# Designing a nanobody against an Acidianus Brix domain-containing protein

The target is a Brix domain-containing protein from Acidianus, or possibly one domain of it: MEEEKIARLLINLFPPQEKENLNIFVHKNEFIVINADLSNKKIRKYKGKVIKSKIVFSSERGPQLSINTRHIKNTLMPNKIGEFKEYSVWTSSNNKEPFILPLYELVKE

The starting nanobody, numbered sequentially along its chain, is: QVQLQESGGGLVQAGGSLRLSCAASGSISDDDVVTWYRQAPGKQREWVATMFSADNFNYASSVEGRFTLSRDNAKNTVYLQMNSLKPEDTAVYYCNLINEDGDYWGQGTQVTVSS

Predicted structure:
């Protein structure tokens, strides 16, 4: 699956009010999502992979969840904003700012 | 189509160690996701740890630092090394595998930690 398709699935997985907070890191079929609501000082990290028609993921120290991609409405397009290590980096189409350096430190792990 | 068999459970004193195995009837690919759950009598099933790949793990906070996932591709087996065991770790441990074809479960292995 192309990395752009994975990024698109991931931005459309989250509620509308959270999409602008997302930085999505993709390498092959694996991903890390940083959901950073900096105004409320809340940062959530998710990691997982896309296996064919399934997204299998978890929050940091949270249980694994699985969702079928057919249940995701792919309305927003992702914007590629760069590269970091082996990852391509993506945001939602309504997020025009470059990624924040502290967020990159969260994906080191 | 994939059959999973857990093993390595048993009775151990608090502070002891056990290594659980989850053996698959076919190959375990690095694209497969392997997860351990546990369930104590009268309680809901609890997530323990997930292996997203050979180098990508996630642990429940209650077990982090004590439990370690690993895999042996030659044996199509994923391991859960459990150290510093506590009575609260007593449960039936289940292995789950998600691959491109399906979502598969083993039958479980009992772990009992005595005080």
């Amino acid at each position: 699956m192309e990395e752009e398709k994975i990024a698109r699935l991931l931005i459309n997985l989250f509620p509308p009010q959270e999409k602008e907070n997302l930085n999505i890191f993709v390498h092959k079929n694996e991903f890390i999502v940083i959901n950073a609501d900096l105004s409320n000082k809340k940062i959530r990290k998710y990691k997982g992979k896309v296996i064919k028609s399934k997204i299998v993921f978890s929050s940091e120290r949270g249980p694994q969840l699985s969702i079928n991609t057919r249940h995701i409405k792919n309305t927003l397009m992702p914007n590629k904003i760069g590269e970091f290590k082996e990852y391509s980096v993506w945001t939602s189409s309504n997020n025009k700012e470059p990624f924040i350096l502290p967020l990159y430190e969260l994906v080191k792990e | 189509q994939v059959q999973l068999q857990e093993s390595g459970g048993g009775l151990v004193q608090a502070g002891g160690s056990l290594r659980l195995s989850c053996a698959a009837s076919g190959s375990i690919s690095d694209d497969d996701v392997v997860t351990w759950y546990r369930q104590a009598p009268g309680k809901q099933r609890e997530w323990v740890a997930t292996m997203f790949s050979a180098d990508n793990f996630n642990y429940a906070s209650s077990v982090e630092g004590r439990f370690t996932l690993s895999r042996d591709n030659a044996k199509n087996t994923v391991y859960l090394q459990m150290n510093s065991l506590k009575p609260e770790d007593t449960a039936v441990y289940y292995c789950n595998l998600i691959n491109e074809d399906g979502d598969y479960w083993g039958q479980g292995t009992q772990v009992t930690v005595s005080s």

Every structure here is a computed model, and every binding outcome is a prediction from such models rather than a measurement.

## V33A

Is V33A predicted to harm or help the complex with the target? Harm it. In CDR1 of the starting design, V33 rests against target K49 and V56. With alanine, the model finds no dependable binding pose, perhaps because a lone methyl group cannot cover that surface. The starting design remains the running best.

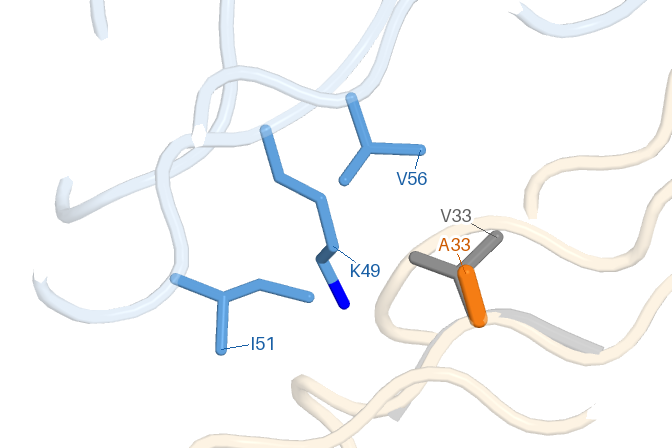
V33A overlaid on the earlier pose near target K49, I51 and V56, with the old side chain gray, the new one orange and target residues blue. Here and below, any dashes link polar atoms that lie close in one sampled model; the text counts only contacts that most of the models share.

## D32I

Is the D32I variant a stronger or weaker predicted binder than the running best? Stronger. In CDR1, D32 only grazes target K49, whereas I32 hydrogen-bonds to it through the backbone. Binder D31 gains a salt bridge to the same lysine, while binder D30 loses its backbone bond there. Isoleucine favors an extended backbone, so it may help by shaping the loop. D32I is carried forward.

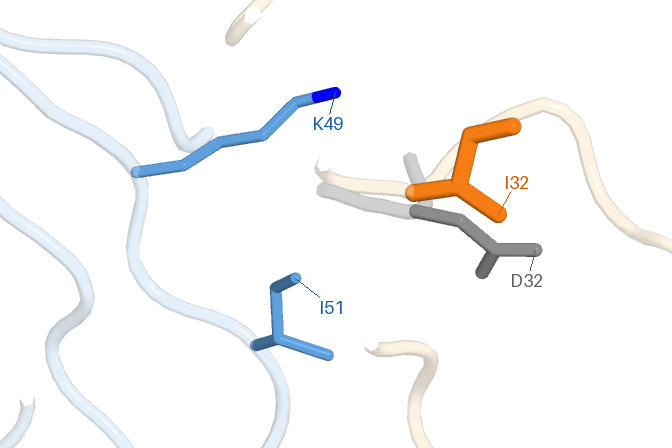
D32I beside target K49 and I51.

## V33I/A54E

Does the V33I/A54E variant lose predicted affinity? No, it gains affinity. In CDR1, the larger I33 keeps valine's contacts with target K49 and V56 and also reaches target I51. Position 54, in CDR2, has no consistent partner before or after. Binder T50 gains a hydrogen bond to target Q64, while binder I98 and E100 ease away from target V56 and K52, respectively.

Fuller hydrophobic coverage is a plausible cause, but the credit cannot be divided between the mutations. Both join the running best.

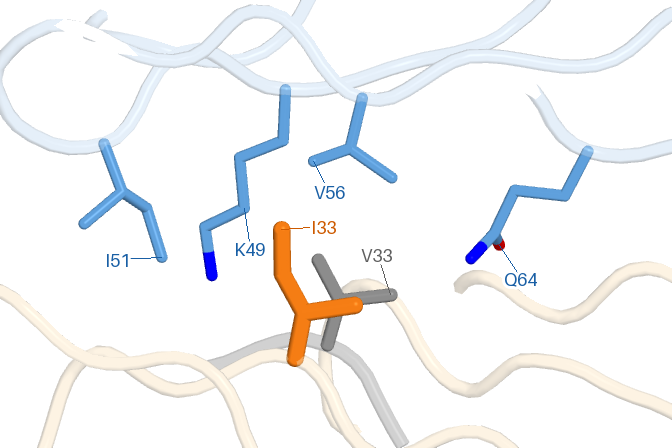
V33I with target K49, I51, V56 and Q64.

## E100D

True or false: relative to the running best, E100D is predicted to favor binding. False; it is expected to disfavor it. This CDR3 mutation keeps the charge and shortens the side chain by one carbon. Both residues merely brush target I51 and K52, so the contacts do not explain the loss. E100 stays.

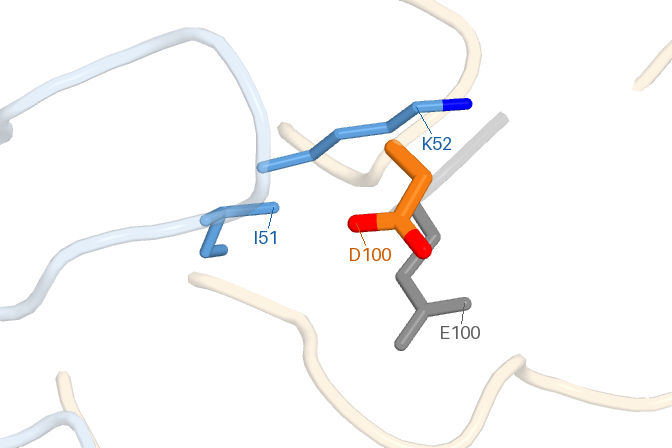
E100D near target I51 and K52.

## F52T

Is F52T harmful or helpful to the modeled complex? Very harmful. In CDR2, F52 lies against target K47, G48 and V56 and makes a backbone hydrogen bond to target K49. The threonine variant cannot be placed reliably. Glycine leaves room for a flat ring to approach a strand closely, and small, polar threonine probably leaves that space unfilled. F52 is retained.

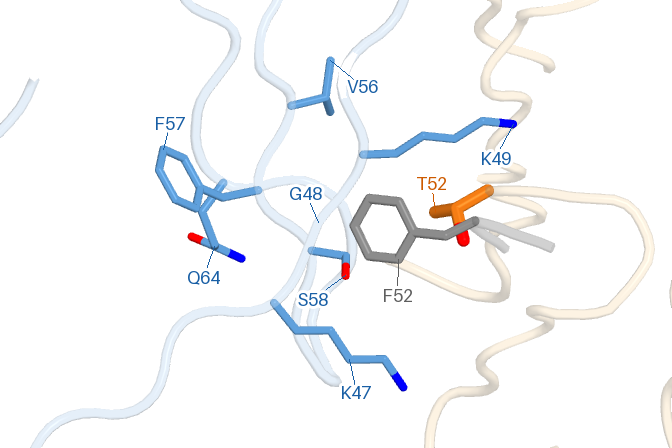
F52T among target K47, G48, K49 and V56.

## I32D

Does I32D make a stronger or weaker predicted binder? Weaker. Restoring aspartate in CDR1 removes this position's backbone bond to target K49. Binder D31 loses its salt bridge, and binder T35 and T50 lose their hydrogen bonds to target Q64.

New backbone bonds from binder D30 and D31 to target K49, and a contact between binder T35 and target P63, apparently do not compensate. Position 32 seems to influence how the wider interface sits, and isoleucine stays.

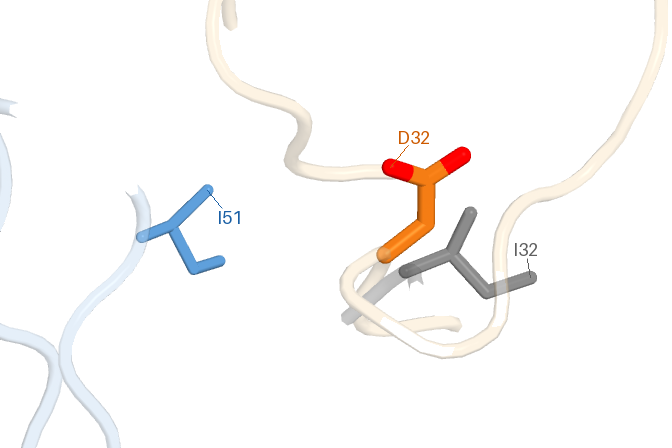
I32D near target I51.

## N56K

Does the N56K variant lose affinity in the model? Yes, a great deal. N56, in CDR2, hydrogen-bonds to target E30 and K47, and with lysine no trustworthy pose emerges. Although lysine could in principle pair with target E30, it would also bring a positive charge close to target K47, which may be the problem. The mutation is dropped.

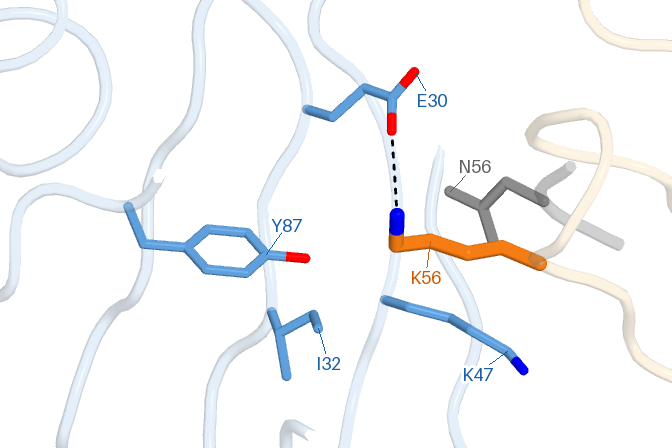
N56K beside target E30, I32, K47 and Y87.

## I32N/F52L

True or false: I32N/F52L is expected to favor binding. False; the prediction is far worse. In the running best, I32 in CDR1 and F52 in CDR2 both make backbone bonds to target K49, and the ring covers target K47, G48 and V56. The variant has no well-defined pose. Asparagine may shape the loop differently, and leucine lacks a flat face, but either or both could be responsible. Neither is kept.

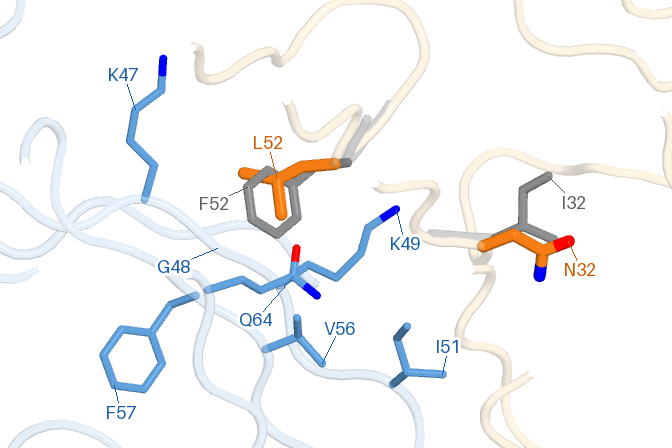
I32N/F52L with target K47, G48, K49, I51 and V56.

## T50V/S53L

Is T50V/S53L predicted to harm or help the complex? Harm it severely. In CDR2, T50 touches and hydrogen-bonds to target Q64, while S53 hydrogen-bonds to target E30. Both mutations replace a hydroxyl-bearing side chain with a hydrocarbon, and the model no longer settles on a pose. Unsatisfied polar partners or crowding by leucine could explain this, though neither mutation is tested alone. The running best stands.

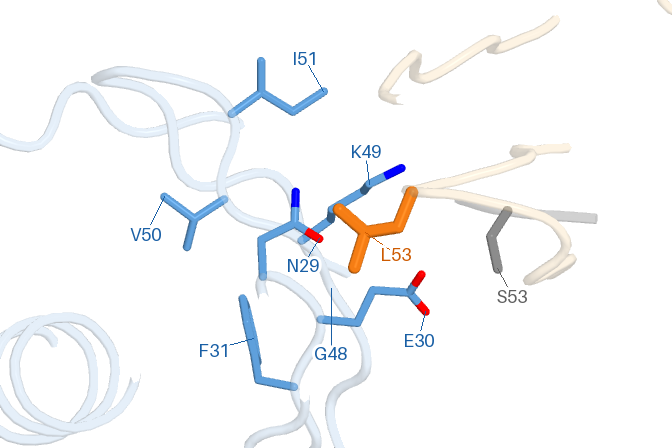
S53L overlaid on the earlier pose near target N29, E30, F31 and K49.

## F57L

Is the F57L variant a stronger or weaker predicted binder than the running best? Neither; it is about on par. In CDR2, F57 has only marginal contact with target K47. L57 makes a backbone bond to that lysine, while binder N56 loses its own hydrogen bond to it. This ring appears to matter little for binding, but without a gain F57 stays.

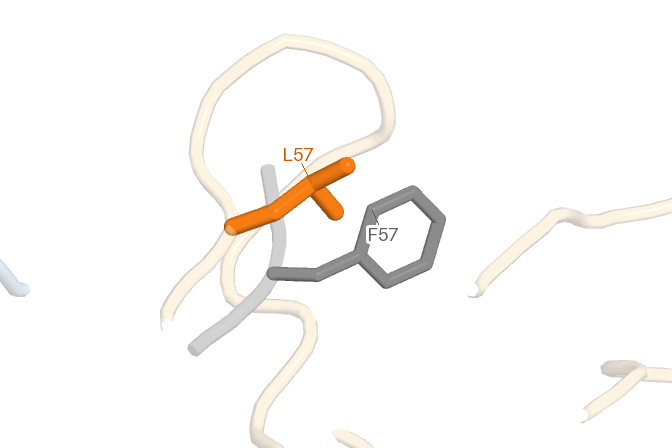
F57L, with no target residue close enough to be drawn.

## N99Y/E100I

Does the N99Y/E100I variant lose predicted affinity? Yes, heavily. In CDR3, N99 skims target I51, and E100 skims target I51 and K52. The variant yields no convincing pose, a loss these faint contacts do not explain. The larger or more hydrophobic side chains might distort the loop. Both mutations are discarded.

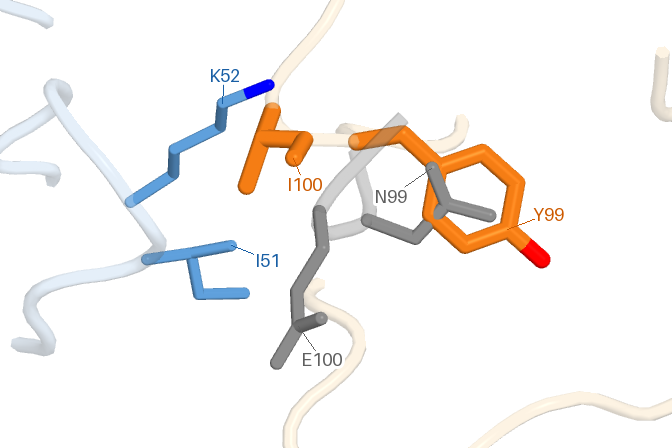
N99Y/E100I overlaid on the earlier pose beside target I51 and K52.

## N58S

True or false: N58S is predicted to favor binding. False; the predicted binding is essentially unaffected. Asparagine and serine at this CDR2 position each hydrogen-bond to target S58, suggesting that either small polar side chain can do the job. The running best keeps N58.

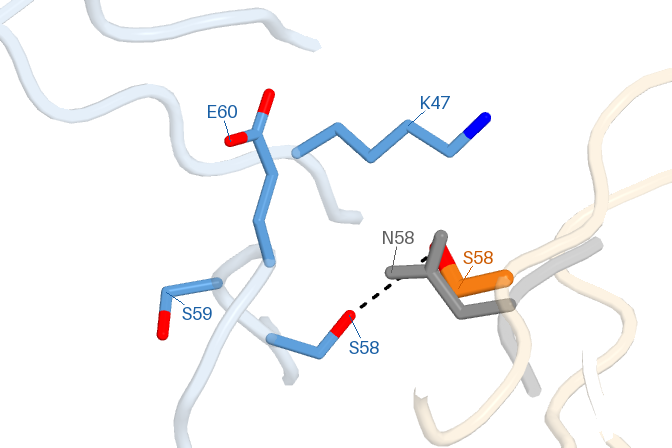
N58S near target K47, S58, S59 and E60.

## I98D/E100A

Is I98D/E100A harmful or helpful to the modeled complex? Very harmful. In CDR3, I98 sits lightly against target I51, K54 and V56, and E100 against target I51 and K52. With both replaced, the pose becomes uncertain. Aspartate brings a charge toward hydrophobic residues, while alanine removes an acid near a lysine; either could be costly. Neither is carried forward.

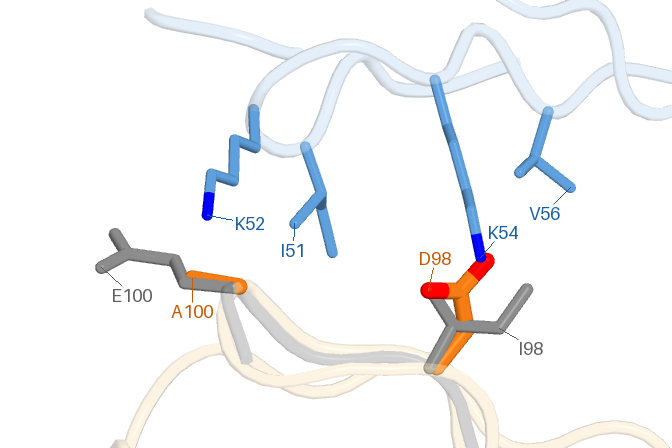
I98D/E100A overlaid on the earlier pose near target I51, K52, K54 and V56.

## N56F

Is the N56F variant expected to bind more strongly or more weakly than the running best? More strongly. This CDR2 position trades its hydrogen bonds to target E30 and K47 for close contact with both, and with target I32. Binder S61, in the framework, gains a backbone-to-backbone bond with target E60, and binder I98 regains contact with target V56.

Long charged side chains have hydrocarbon stems. Together with target I32, those stems probably suit an uncharged ring better than asparagine or the earlier lysine. N56F joins the running best.

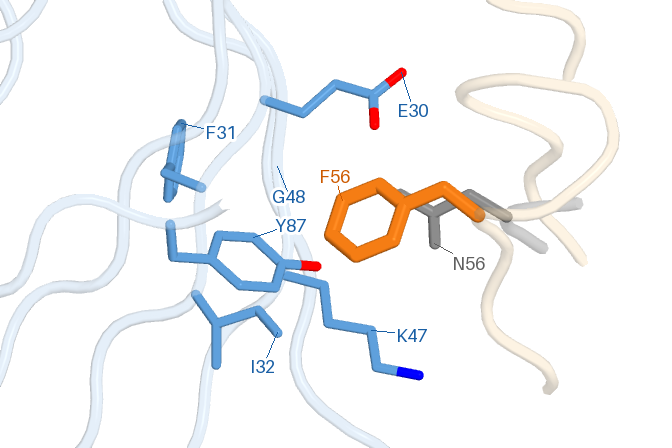
N56F among target E30, F31, I32, K47, G48 and Y87.

## D31E

Does the D31E variant lose predicted affinity? No, it gains affinity. Both acids at this CDR1 position hydrogen-bond to target N29 and form a salt bridge with target K49. The partners are unchanged, so they do not explain the gain, although glutamate's extra carbon may let it reach them with less strain. D31E is carried forward.

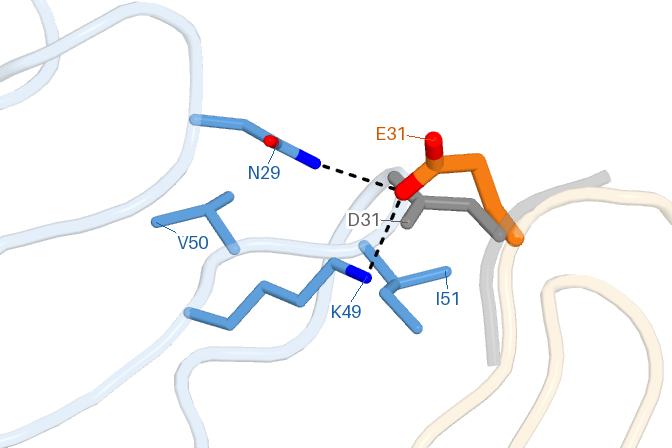
D31E beside target N29, K49, V50 and I51.

## T35L

True or false: relative to the running best, T35L would favor binding in the model. False; it would disfavor binding. T35, in CDR1, hydrogen-bonds to target Q64, whereas leucine can only lean against it. Binder W47, in the framework, gains a hydrogen bond to that glutamine, apparently without making up the difference. A small polar side chain may fit better here, and T35 stays.

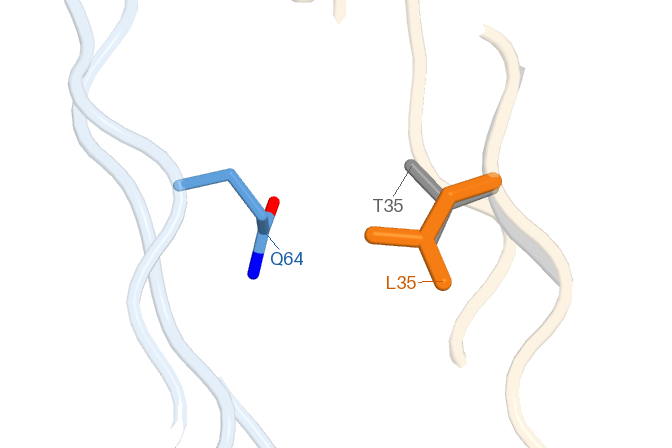
T35L next to target Q64.

## T35N

Is T35N predicted to harm or help the complex? Harm it. Asparagine preserves this CDR1 position's hydrogen bond to target Q64. However, binder W47 loses close contact with target S59, binder T50 with target Q64, and binder E100 with target I51. Taken with T35L, this suggests that threonine's compact shape matters as well as its ability to hydrogen-bond. Threonine is retained.

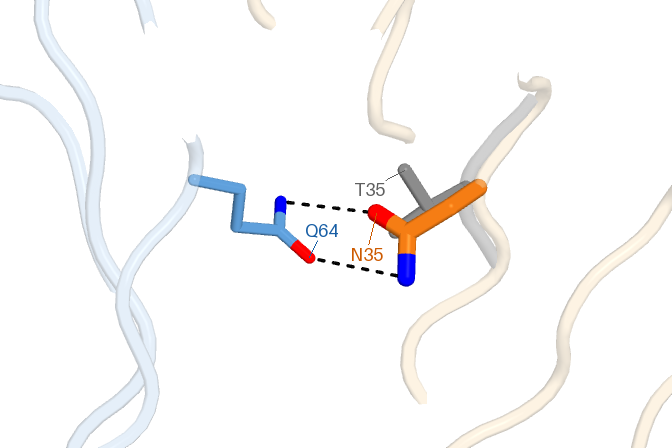
T35N next to target Q64.

## I33R/F52E

Is the I33R/F52E variant a stronger or weaker predicted binder? Much weaker. I33 in CDR1 covers target K49, I51 and V56. F52 in CDR2 covers target K47, G48, K49 and V56 and makes a backbone bond to target K49. The variant has no reliable pose. Burying charges against this surface is probably costly despite the nearby lysines, though the two effects cannot be separated. Neither mutation is kept.

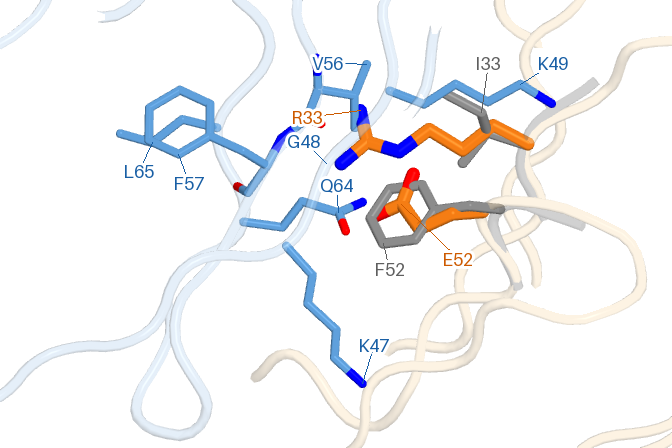
I33R/F52E overlaid on the earlier pose near target K47, G48, K49 and V56.

## E31W

Does the E31W variant lose affinity in the model? Yes, sharply. E31, in CDR1, hydrogen-bonds to target N29 and pairs with the charge of target K49. With tryptophan, the model cannot place the nanobody with confidence. The bulky, neutral ring cannot form the salt bridge and may also crowd the site. E31 stays.

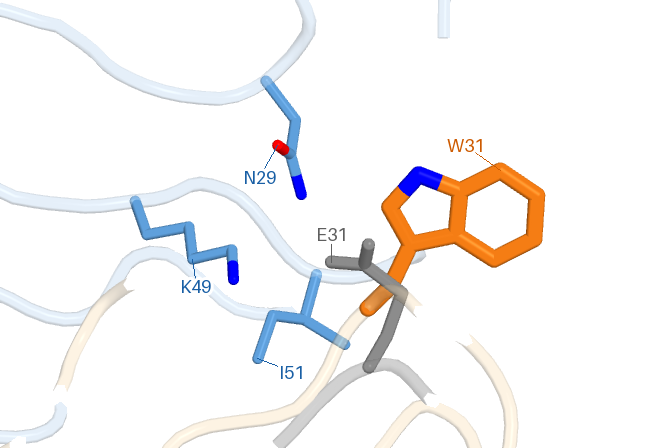
E31W near target N29, K49 and I51.

## The overall best design

The overall best carries D31E/D32I/V33I/A54E/N56F. It is predicted to bind far better than the starting design, and its interface is modeled with confidence.

Its sequence is: QVQLQESGGGLVQAGGSLRLSCAASGSISDEIIVTWYRQAPGKQREWVATMFSEDFFNYASSVEGRFTLSRDNAKNTVYLQMNSLKPEDTAVYYCNLINEDGDYWGQGTQVTVSS

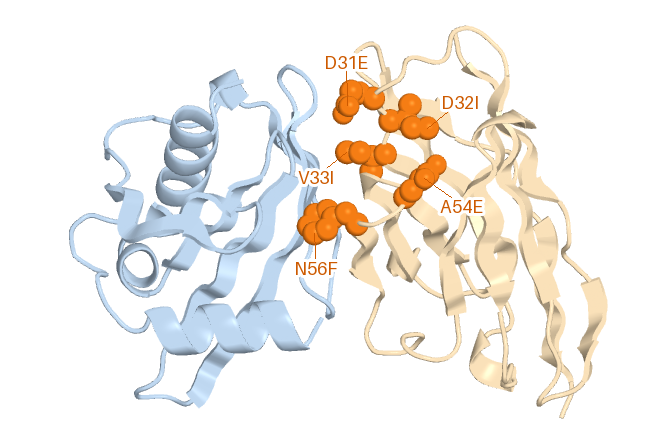
The whole final complex, with the target pale blue, the binder pale orange and side chains that differ from the start as orange spheres.

## What this target wants from a binder

The predictions favor hydrophobic cover for the target's strands, mainly from CDR1 and CDR2. That means isoleucine at binder position 33 over target K49, I51 and V56, phenylalanine at 52 over target K47, G48, K49 and V56, and phenylalanine at 56 against target E30, I32 and K47. Isoleucine at binder position 32 accompanies a backbone bond to target K49, possibly by shaping the loop.

Around these, the models favor well-fitted polar groups: glutamate at binder position 31 for target N29 and K49, and threonine at 35 for target Q64. Binder T50 and S53 add hydrogen bonds to target Q64 and E30, and binder W47 lies along the target's S58-to-Q64 stretch, although their individual worth is untested. CDR3 is best left with I98, N99 and E100, with the last two joined by binder G102 along target I51, K52 and K54. Binder positions 57 and 58 tolerate leucine and serine, respectively.

The predictions argue against shrinking binder residues 33 or 52, and against aspartate at 32 or 100, lysine at 56, tryptophan at 31, and leucine or asparagine at 35. Even with this target's many charged residues, they favor uncharged side chains at the center of the interface and a salt bridge at its edge.